Shaping a nanobody against a Gottschalkiaceae protein

Our target is a nucleotide modification associated domain-containing protein from Gottschalkiaceae, and the sequence we use may be just one domain of it. The site is mostly helical, with a short loop, and mixes greasy side chains with charged ones.

Here is the target: MIEFVEDSEEADNVYVDNNYTYVDNDKIRLHEGICKSLNHMYRAKNADYGDSFTKVREEYPNVVLIHLMEKIERLKTIDKNMTTKVDESREDTLKDIANYCIMELVEMQMENK

And here is our starting binder, a nanobody of 121 residues: EVQLVESGGGLVQPGGSLRLSCAASGSTIRPDVSAWYRQAPGKGRELVAGITSSGSTLYADSVKGRFTISRDNAKNTLYLQMNSLRPEDTAVYYCAFLASPEGSDDRILYWGQGTLVTVSS

Predicted complex (target, then binder):
């Protein structure tokens, strides 16, 4: 078991170990939960994310940049309209960005197999 | 079915200019992102430039300052102004539109057949 250290006013749970420090806090648990949620989204849309992304990527390298351009533009639009729109649209857009990045990483790892 | 058609390619001397155009046939789609790719002989395709519906742009380092991507929303036409052309710009140029078909949440990349640009002295 690795002990973690509380090292800032914002850290909730911190443990101390000899020459090595880990931070155990709610952020670690939230990060893991979000990653599981992203994987769930990917599984539910596997036909849309998997084969089609791979096929397009083979013909158009760096197509992930085109998708990210669209998502970043959407974030800018949402942020300009924050006084009139819900945070859930922003969260969905961030999750889409994260999954495009993960999908590209998956493709890179498949190429190394 | 949506088809993208490129035009404006040709033979040009180094230092010259060309303007490429891309239009969708029979299309009512309005792309969220439009882009130009190119494929030089014996190489894979590479992204050259992209433009969002609000006008934000991205360029490959190799073309910055020489190429300008633009879009005429009224004509639903994408352009690439290519200035100070070099032999290494010789390639088939392809346009691409990232858009959602009507009634779908999914983004689809539409692409054309390409137009040949040859830069040679």
């Amino acid at each position: 078991m690795i002990e973690f250290v509380e090292d800032s006013e914002e850290a909730d749970n911190v443990y101390v170990d000899n020459n090595y420090t880990y931070v155990d806090n709610d952020k670690i648990r939230l990060h893991e939960g979000i990653c599981k949620s992203l994987n769930h989204m990917y599984r539910a849309k596997n036909a849309d994310y998997g084969d089609s992304f791979t096929k397009v990527r083979e013909e158009y390298p760096n197509v992930v940049l085109i998708h990210l351009m669209e998502k970043i533009e959407r974030l800018k639009t949402i942020d300009k309209n924050m006084t009139t729109k819900v945070d859930e649209s922003r969260e969905d857009t961030l999750k889409d960005i994260a999954n495009y990045c993960i999908m590209e990483l998956v493709e890179m790892q498949m190429e190394n197999k | 079915e949506v088809q993208l058609v490129e035009s404006g390619g040709g033979l040009v001397q180094p230092g010259g200019s060309l303007r490429l155009s891309c239009a969708a046939s029979g299309s009512t789609i309005r792309p969220d992102v439009s882009a130009w790719y190119r494929q030089a002989p014996g190489k894979g395709r590479e992204l050259v430039a992209g433009i969002t519906s609000s006008g934000s742009t991205l360029y490959a380092d190799s073309v910055k300052g020489r190429f300008t991507i633009s879009r005429d929303n009224a004509k639903n036409t994408l352009y690439l102004q290519m200035n100070s052309l070099r032999p290494e710009d010789t390639a088939v140029y392809y346009c691409a539109f990232l858009a959602s078909p009507e009634g779908s949440d999914d983004r689809i990349l539409y692409w054309g057949q390409g137009t040949l640009v040859t830069v040679s002295s």

Every structure and binding effect you will meet is a model's prediction, and none is an experimental finding. We number straight along each chain, without an antibody numbering scheme.

At the start, the binder's framework residues Y37, R45 and W111 gather around the target's loop residue Y60, with R45 also forming a salt bridge to the target's E59. The binder's CDR loops cover the helix bearing I66, M69, E70 and E73. Mutations are always in the binder, and each variant is built on the best design so far and compared with it.

We begin in CDR2 with G50F/T52Y. G50 only grazes the target's M69, while T52 packs on M69 and E73 and hydrogen bonds to E73. Against the target, the pair makes for a far worse predicted binder. No reliable pose emerges. Two aromatic rings may be too much for a space that held glycine and threonine, though we cannot say which matters more.

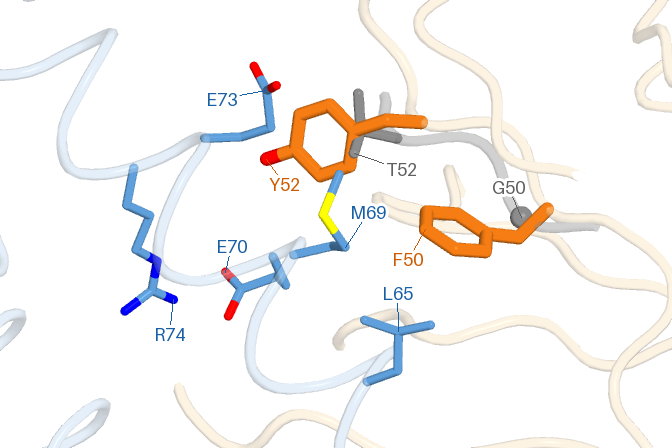
G50F/T52Y near the target's M69 and E73, with old side chains in gray, new ones in orange and target residues in blue. These views use one predicted model apiece and draw its polar contacts as dashes; a bond that most other predictions lack is treated as absent in the text.

Further along CDR2 comes S54G/S56M. S54 hydrogen bonds to the target's E73, and S56 lightly brushes M69, E73 and K76. Were the binder to take on both, the expected result would be an improvement in binding. G54 hardly reaches E73, but the binder's M56 now packs on the target's M69 and I72. Plausibly, a flexible, greasy side chain on that patch outweighs the lost hydrogen bond, although the two mutations are not separated. We carry both forward.

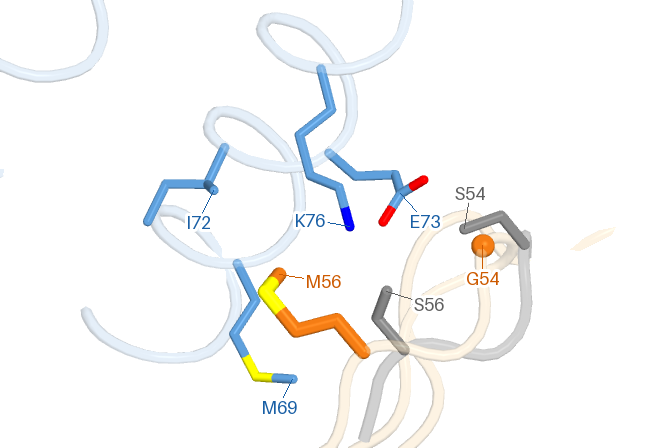
S54G/S56M beside the target's M69, I72, E73 and K76.

Now M56Y replaces the methionine that lies against the target's M69 and I72. It makes the binder bind worse in the prediction. Tyrosine only skims M69, E73 and K76. Elsewhere, the binder's Y37 gains packing on I66 and its G54 backbone bonds to E73, but R45 loses the salt bridge to E59. A rigid ring seems unable to settle where methionine does, so methionine stays.

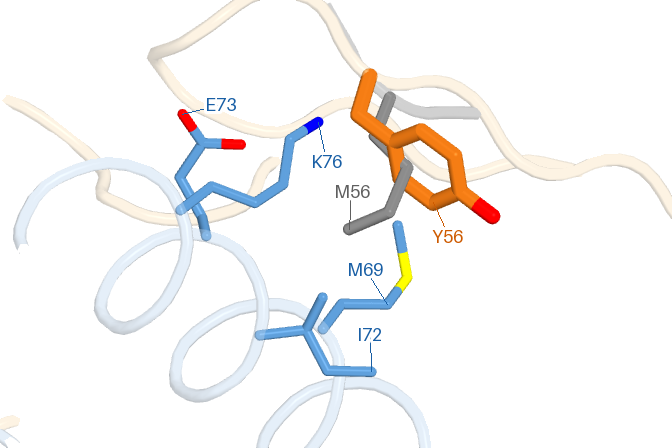
M56Y with the target's M69, I72, E73 and K76.

Consider V33P/R107L. V33, in CDR1, packs on the target's I66, M69 and E70, and R107, in CDR3, rests against E70 and forms a salt bridge with it. With these mutations, predicted binding goes down sharply. The model cannot place the binder with confidence. Leucine cannot pair with a glutamate's charge, and proline may distort CDR1, so either could be responsible.

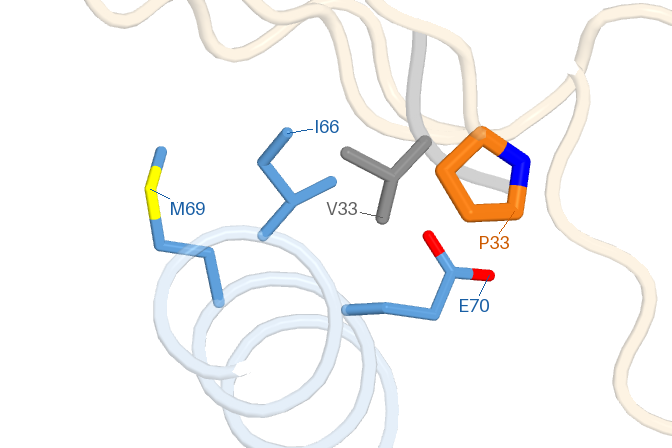
V33P by the target's I66, M69 and E70.

L58S/L98E changes two leucines. L58, in CDR2, sits on the target's M69, and L98, in CDR3, on I66, H67 and E70. This makes for a much weaker binder in the model. Again there is no dependable pose. Both mutations give up hydrophobic surface, and the new glutamate would bring a negative charge near E70, which probably adds to the cost.

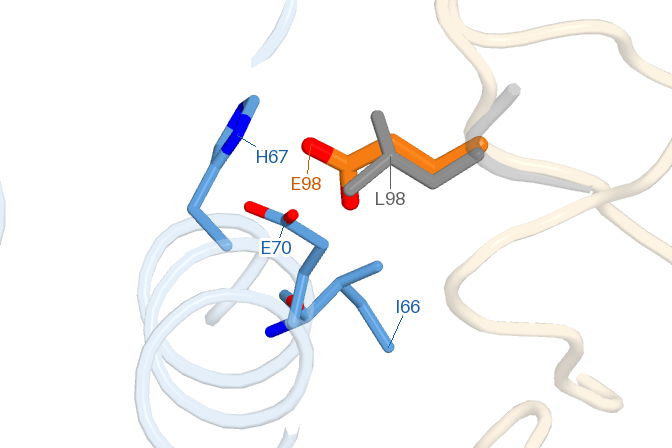
L98E, laid onto the earlier design's pose, with the target's I66, H67 and E70.

Next is I51L/L98P. I51, in CDR2, has only a glancing contact with the target's M69, while L98 still covers I66, H67 and E70. The computed result is a loss of binding. L51 remains peripheral, and P98 merely brushes H67. The pose shifts, the binder's R45 loses its hydrogen bond to Y60, and R107 loses both its packing and its salt bridge with E70. Losing L98 is the likelier cause, since it may help seat the whole interface, but it is not changed alone.

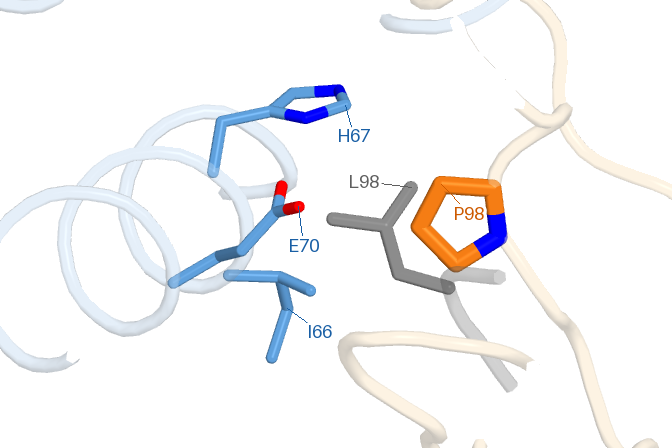
L98P alongside the target's I66, H67 and E70.

Within CDR3, take D106V/L109M. D106 just grazes the target's Y49, and L109 is at the fringe of the target's V56 and V63. By prediction, the mutations make the nanobody bind about the same. V106 has no steady contact, M109 packs on both valines, and the binder's R107 now lies near the like charge of the target's K71. Perhaps small gains and costs cancel. We keep neither mutation.

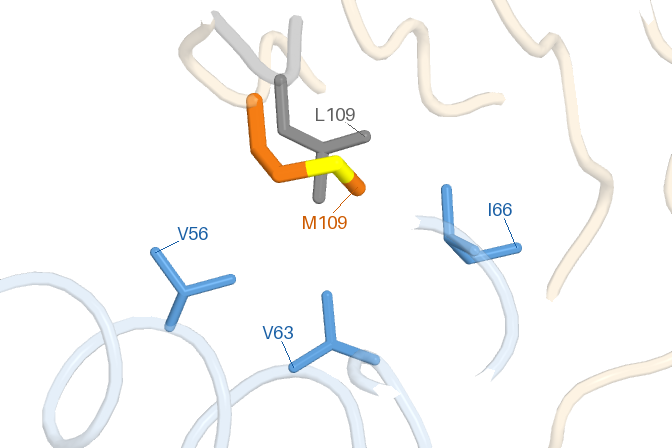
L109M near the target's V56, V63 and I66.

Over in CDR1 we have D32K/S34M. D32 lies against the target's E70, acid beside acid, and S34 has no steady contact with the target. Here modelled binding goes up. K32 still packs on E70, without the repulsion though with no salt bridge, and M34 stays off the target. The binder's G54 backbone gains a hydrogen bond to E73 and L109 packs on V56, while L98 slips off E70 and R107 sits near K71. Relief of the charge clash is the natural reading, but M34 could help indirectly. Both join the best design so far.

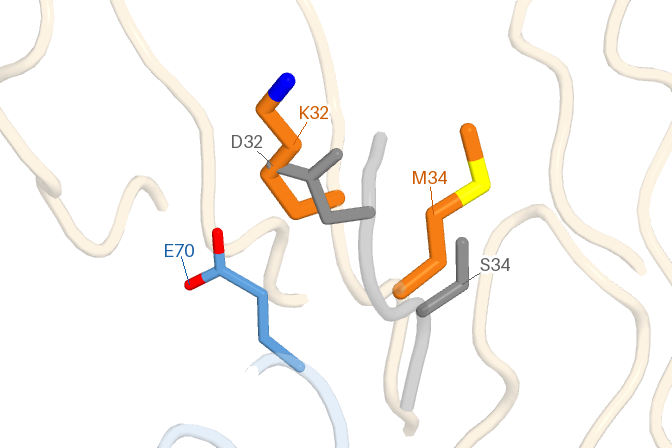
D32K/S34M and the target's E70.

That brings us to G54K/L98N. G54 has its backbone hydrogen bond to the target's E73, and L98 packs on I66 and H67. Against the target, this variant is predicted to be a far poorer binder. No convincing pose is found. A lysine near E73 sounds attractive, but the turn may prefer a small residue, and asparagine is a polar substitute for a greasy contact. L98 is again a suspect, and again it has company.

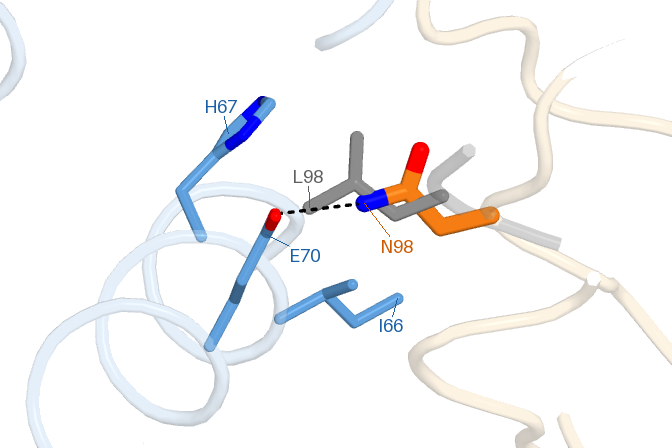
L98N with the target's I66, H67 and E70.

Now a single mutation, L109V, where leucine currently packs on the target's V56 and Y60. Were the binder to adopt it, we would expect a loss of binding. Valine keeps V56 but lets go of Y60, and the binder's framework residue L47 loses its packing on I66. The shorter side chain appears not to span this patch, so we retain leucine.

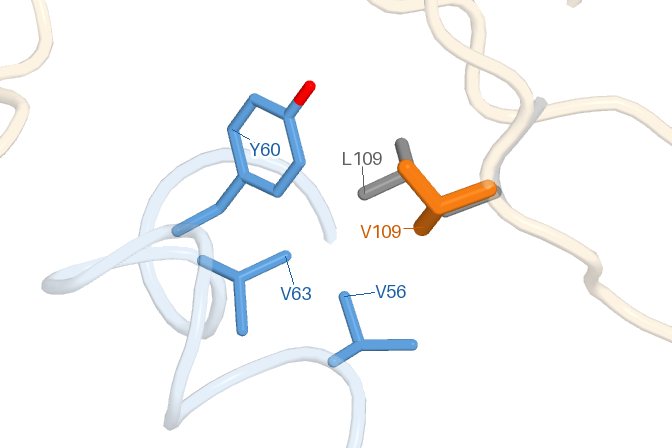
L109V among the target's V56, Y60 and V63.

Back in CDR2 is T52Q/L58Y. T52 packs on the target's M69 and E73 and hydrogen bonds to the latter, and L58 also leans on M69. These mutations make the nanobody bind far worse in the model. It yields no trustworthy pose. Both replacements are larger, so crowding around M69 is plausible, as with G50F/T52Y. L58S went the other way in size and its variant also fared badly, so bulk need not be the whole story.

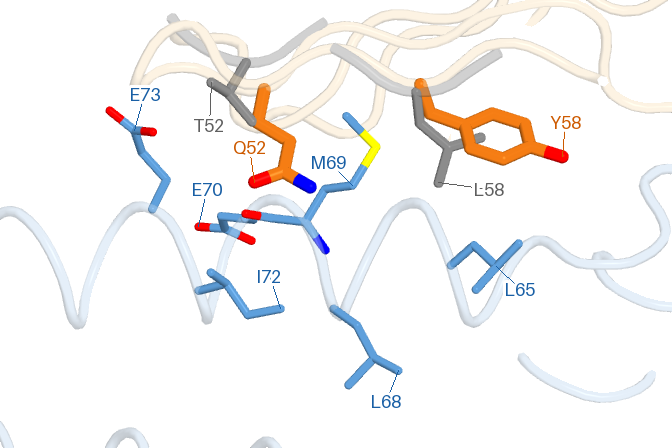
T52Q/L58Y, laid onto the earlier design's pose, near the target's L65, M69, I72 and E73.

With L109F we revisit the leucine that touches the target's V56 and Y60. Predicted binding goes up. Phenylalanine holds both contacts and adds V63. A broad ring probably fills this hydrophobic patch more completely. That fits valine covering too little, and also methionine, which reached both valines but brought no gain in its paired variant. We carry F109 forward.

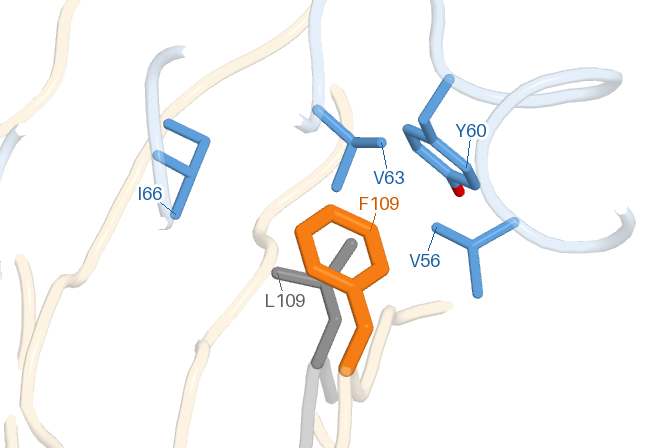
L109F among the target's V56, Y60, V63 and I66.

Then comes S53N, at a CDR2 serine that scarcely meets the target's E73. It makes for an essentially unchanged binder in the prediction. Asparagine is just as marginal a contact, which suggests that this position contributes little. We leave serine in place.

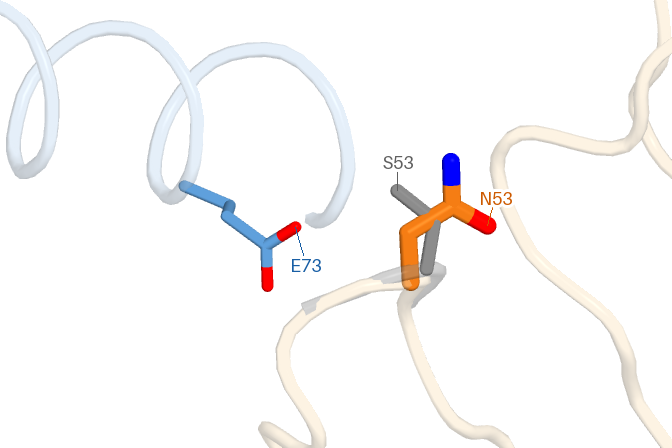
S53N next to the target's E73.

S53K puts a positive charge on that same position, where serine grazes the target's E73. The expected result is no real change in binding. Lysine also only brushes E73 and forms no salt bridge. Apparently, being near an opposite charge is not enough without the geometry to pair with it. Serine stays.

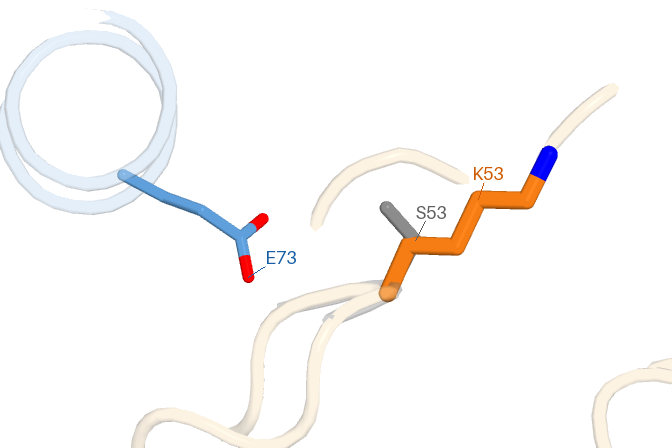
S53K next to the target's E73.

Turn to A35W/R107H. A35, in CDR1, lightly touches the target's I66, while R107 packs on E70 and forms a salt bridge with it, close to the like charge of K71. The pair makes the nanobody bind much worse, according to the model. W35 does pack on I66, but H107 hardly reaches E70 and the salt bridge is gone. That loss would fit the earlier variant containing R107L, although a bulky tryptophan could also strain the interface.

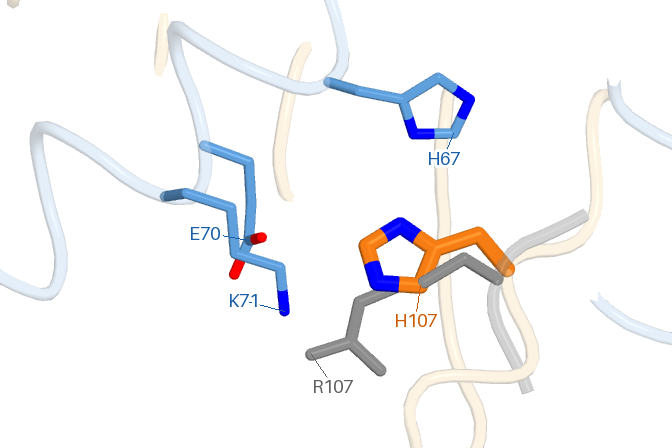
R107H by the target's H67, E70 and K71.

G50Q/G55K replaces two CDR2 glycines, which make only faint contact with the target, G50 at M69 and G55 at E73. Computed binding falls steeply. The model settles on no clear pose. The faint contacts do not explain this, but glycine may leave needed room or allow a backbone shape that other residues resist.

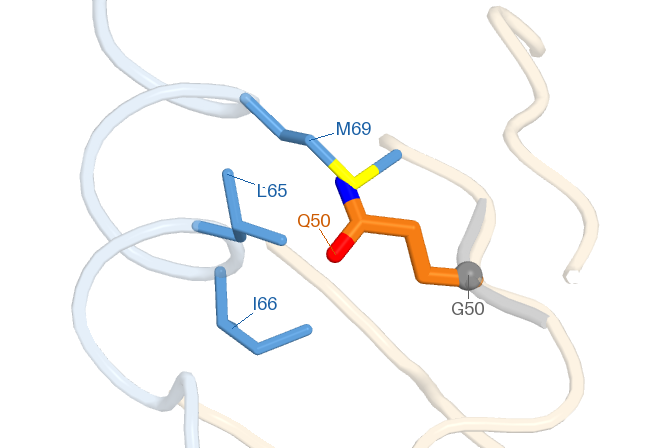
G50Q, laid onto the earlier design's pose, with the target's L65, I66 and M69.

The best design overall therefore carries D32K/S34M/S54G/S56M/L109F. It is predicted to bind far better than the start, with moderate confidence in the modelled interface.

Here is its sequence: EVQLVESGGGLVQPGGSLRLSCAASGSTIRPKVMAWYRQAPGKGRELVAGITSGGMTLYADSVKGRFTISRDNAKNTLYLQMNSLRPEDTAVYYCAFLASPEGSDDRIFYWGQGTLVTVSS

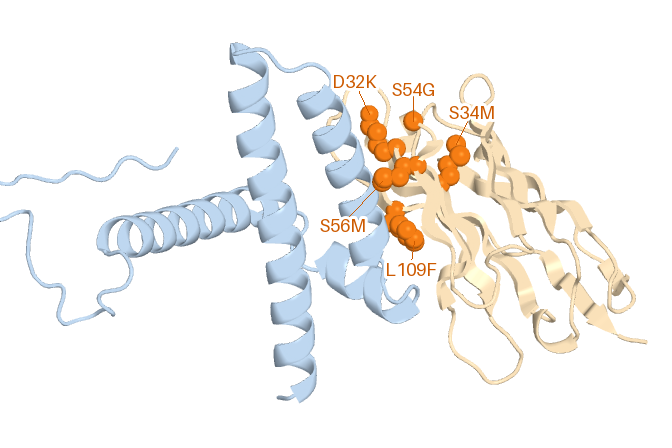
The whole final complex, with the target in pale blue, the binder in pale orange and side chains that differ from the start as orange spheres.

So what does this target want? The predictions favor hydrophobic coverage of two neighboring patches. Around the target's V56, Y60 and V63, they favor a large aromatic, the binder's F109, supported at Y60 by its Y37, R45 and W111. Along the target's L65, I66, M69 and I72, they favor aliphatic side chains, the binder's V33, L47, L58 and L98, with a flexible methionine at position 56.

For the target's glutamates, the favored design supplies partners: R45 for E59, R107 for E70, and T52 and the G54 backbone for E73. It also has lysine rather than an acid at binder position 32, while position 53 seems tolerant.

The predictions disfavor valine at binder position 109 and tyrosine at 56. They also argue against bulk at binder positions 35, 50 and 52, proline at 33, lysine at 54 or 55, and replacing L58, L98 or R107, though each of those warnings rests on mutations made in pairs.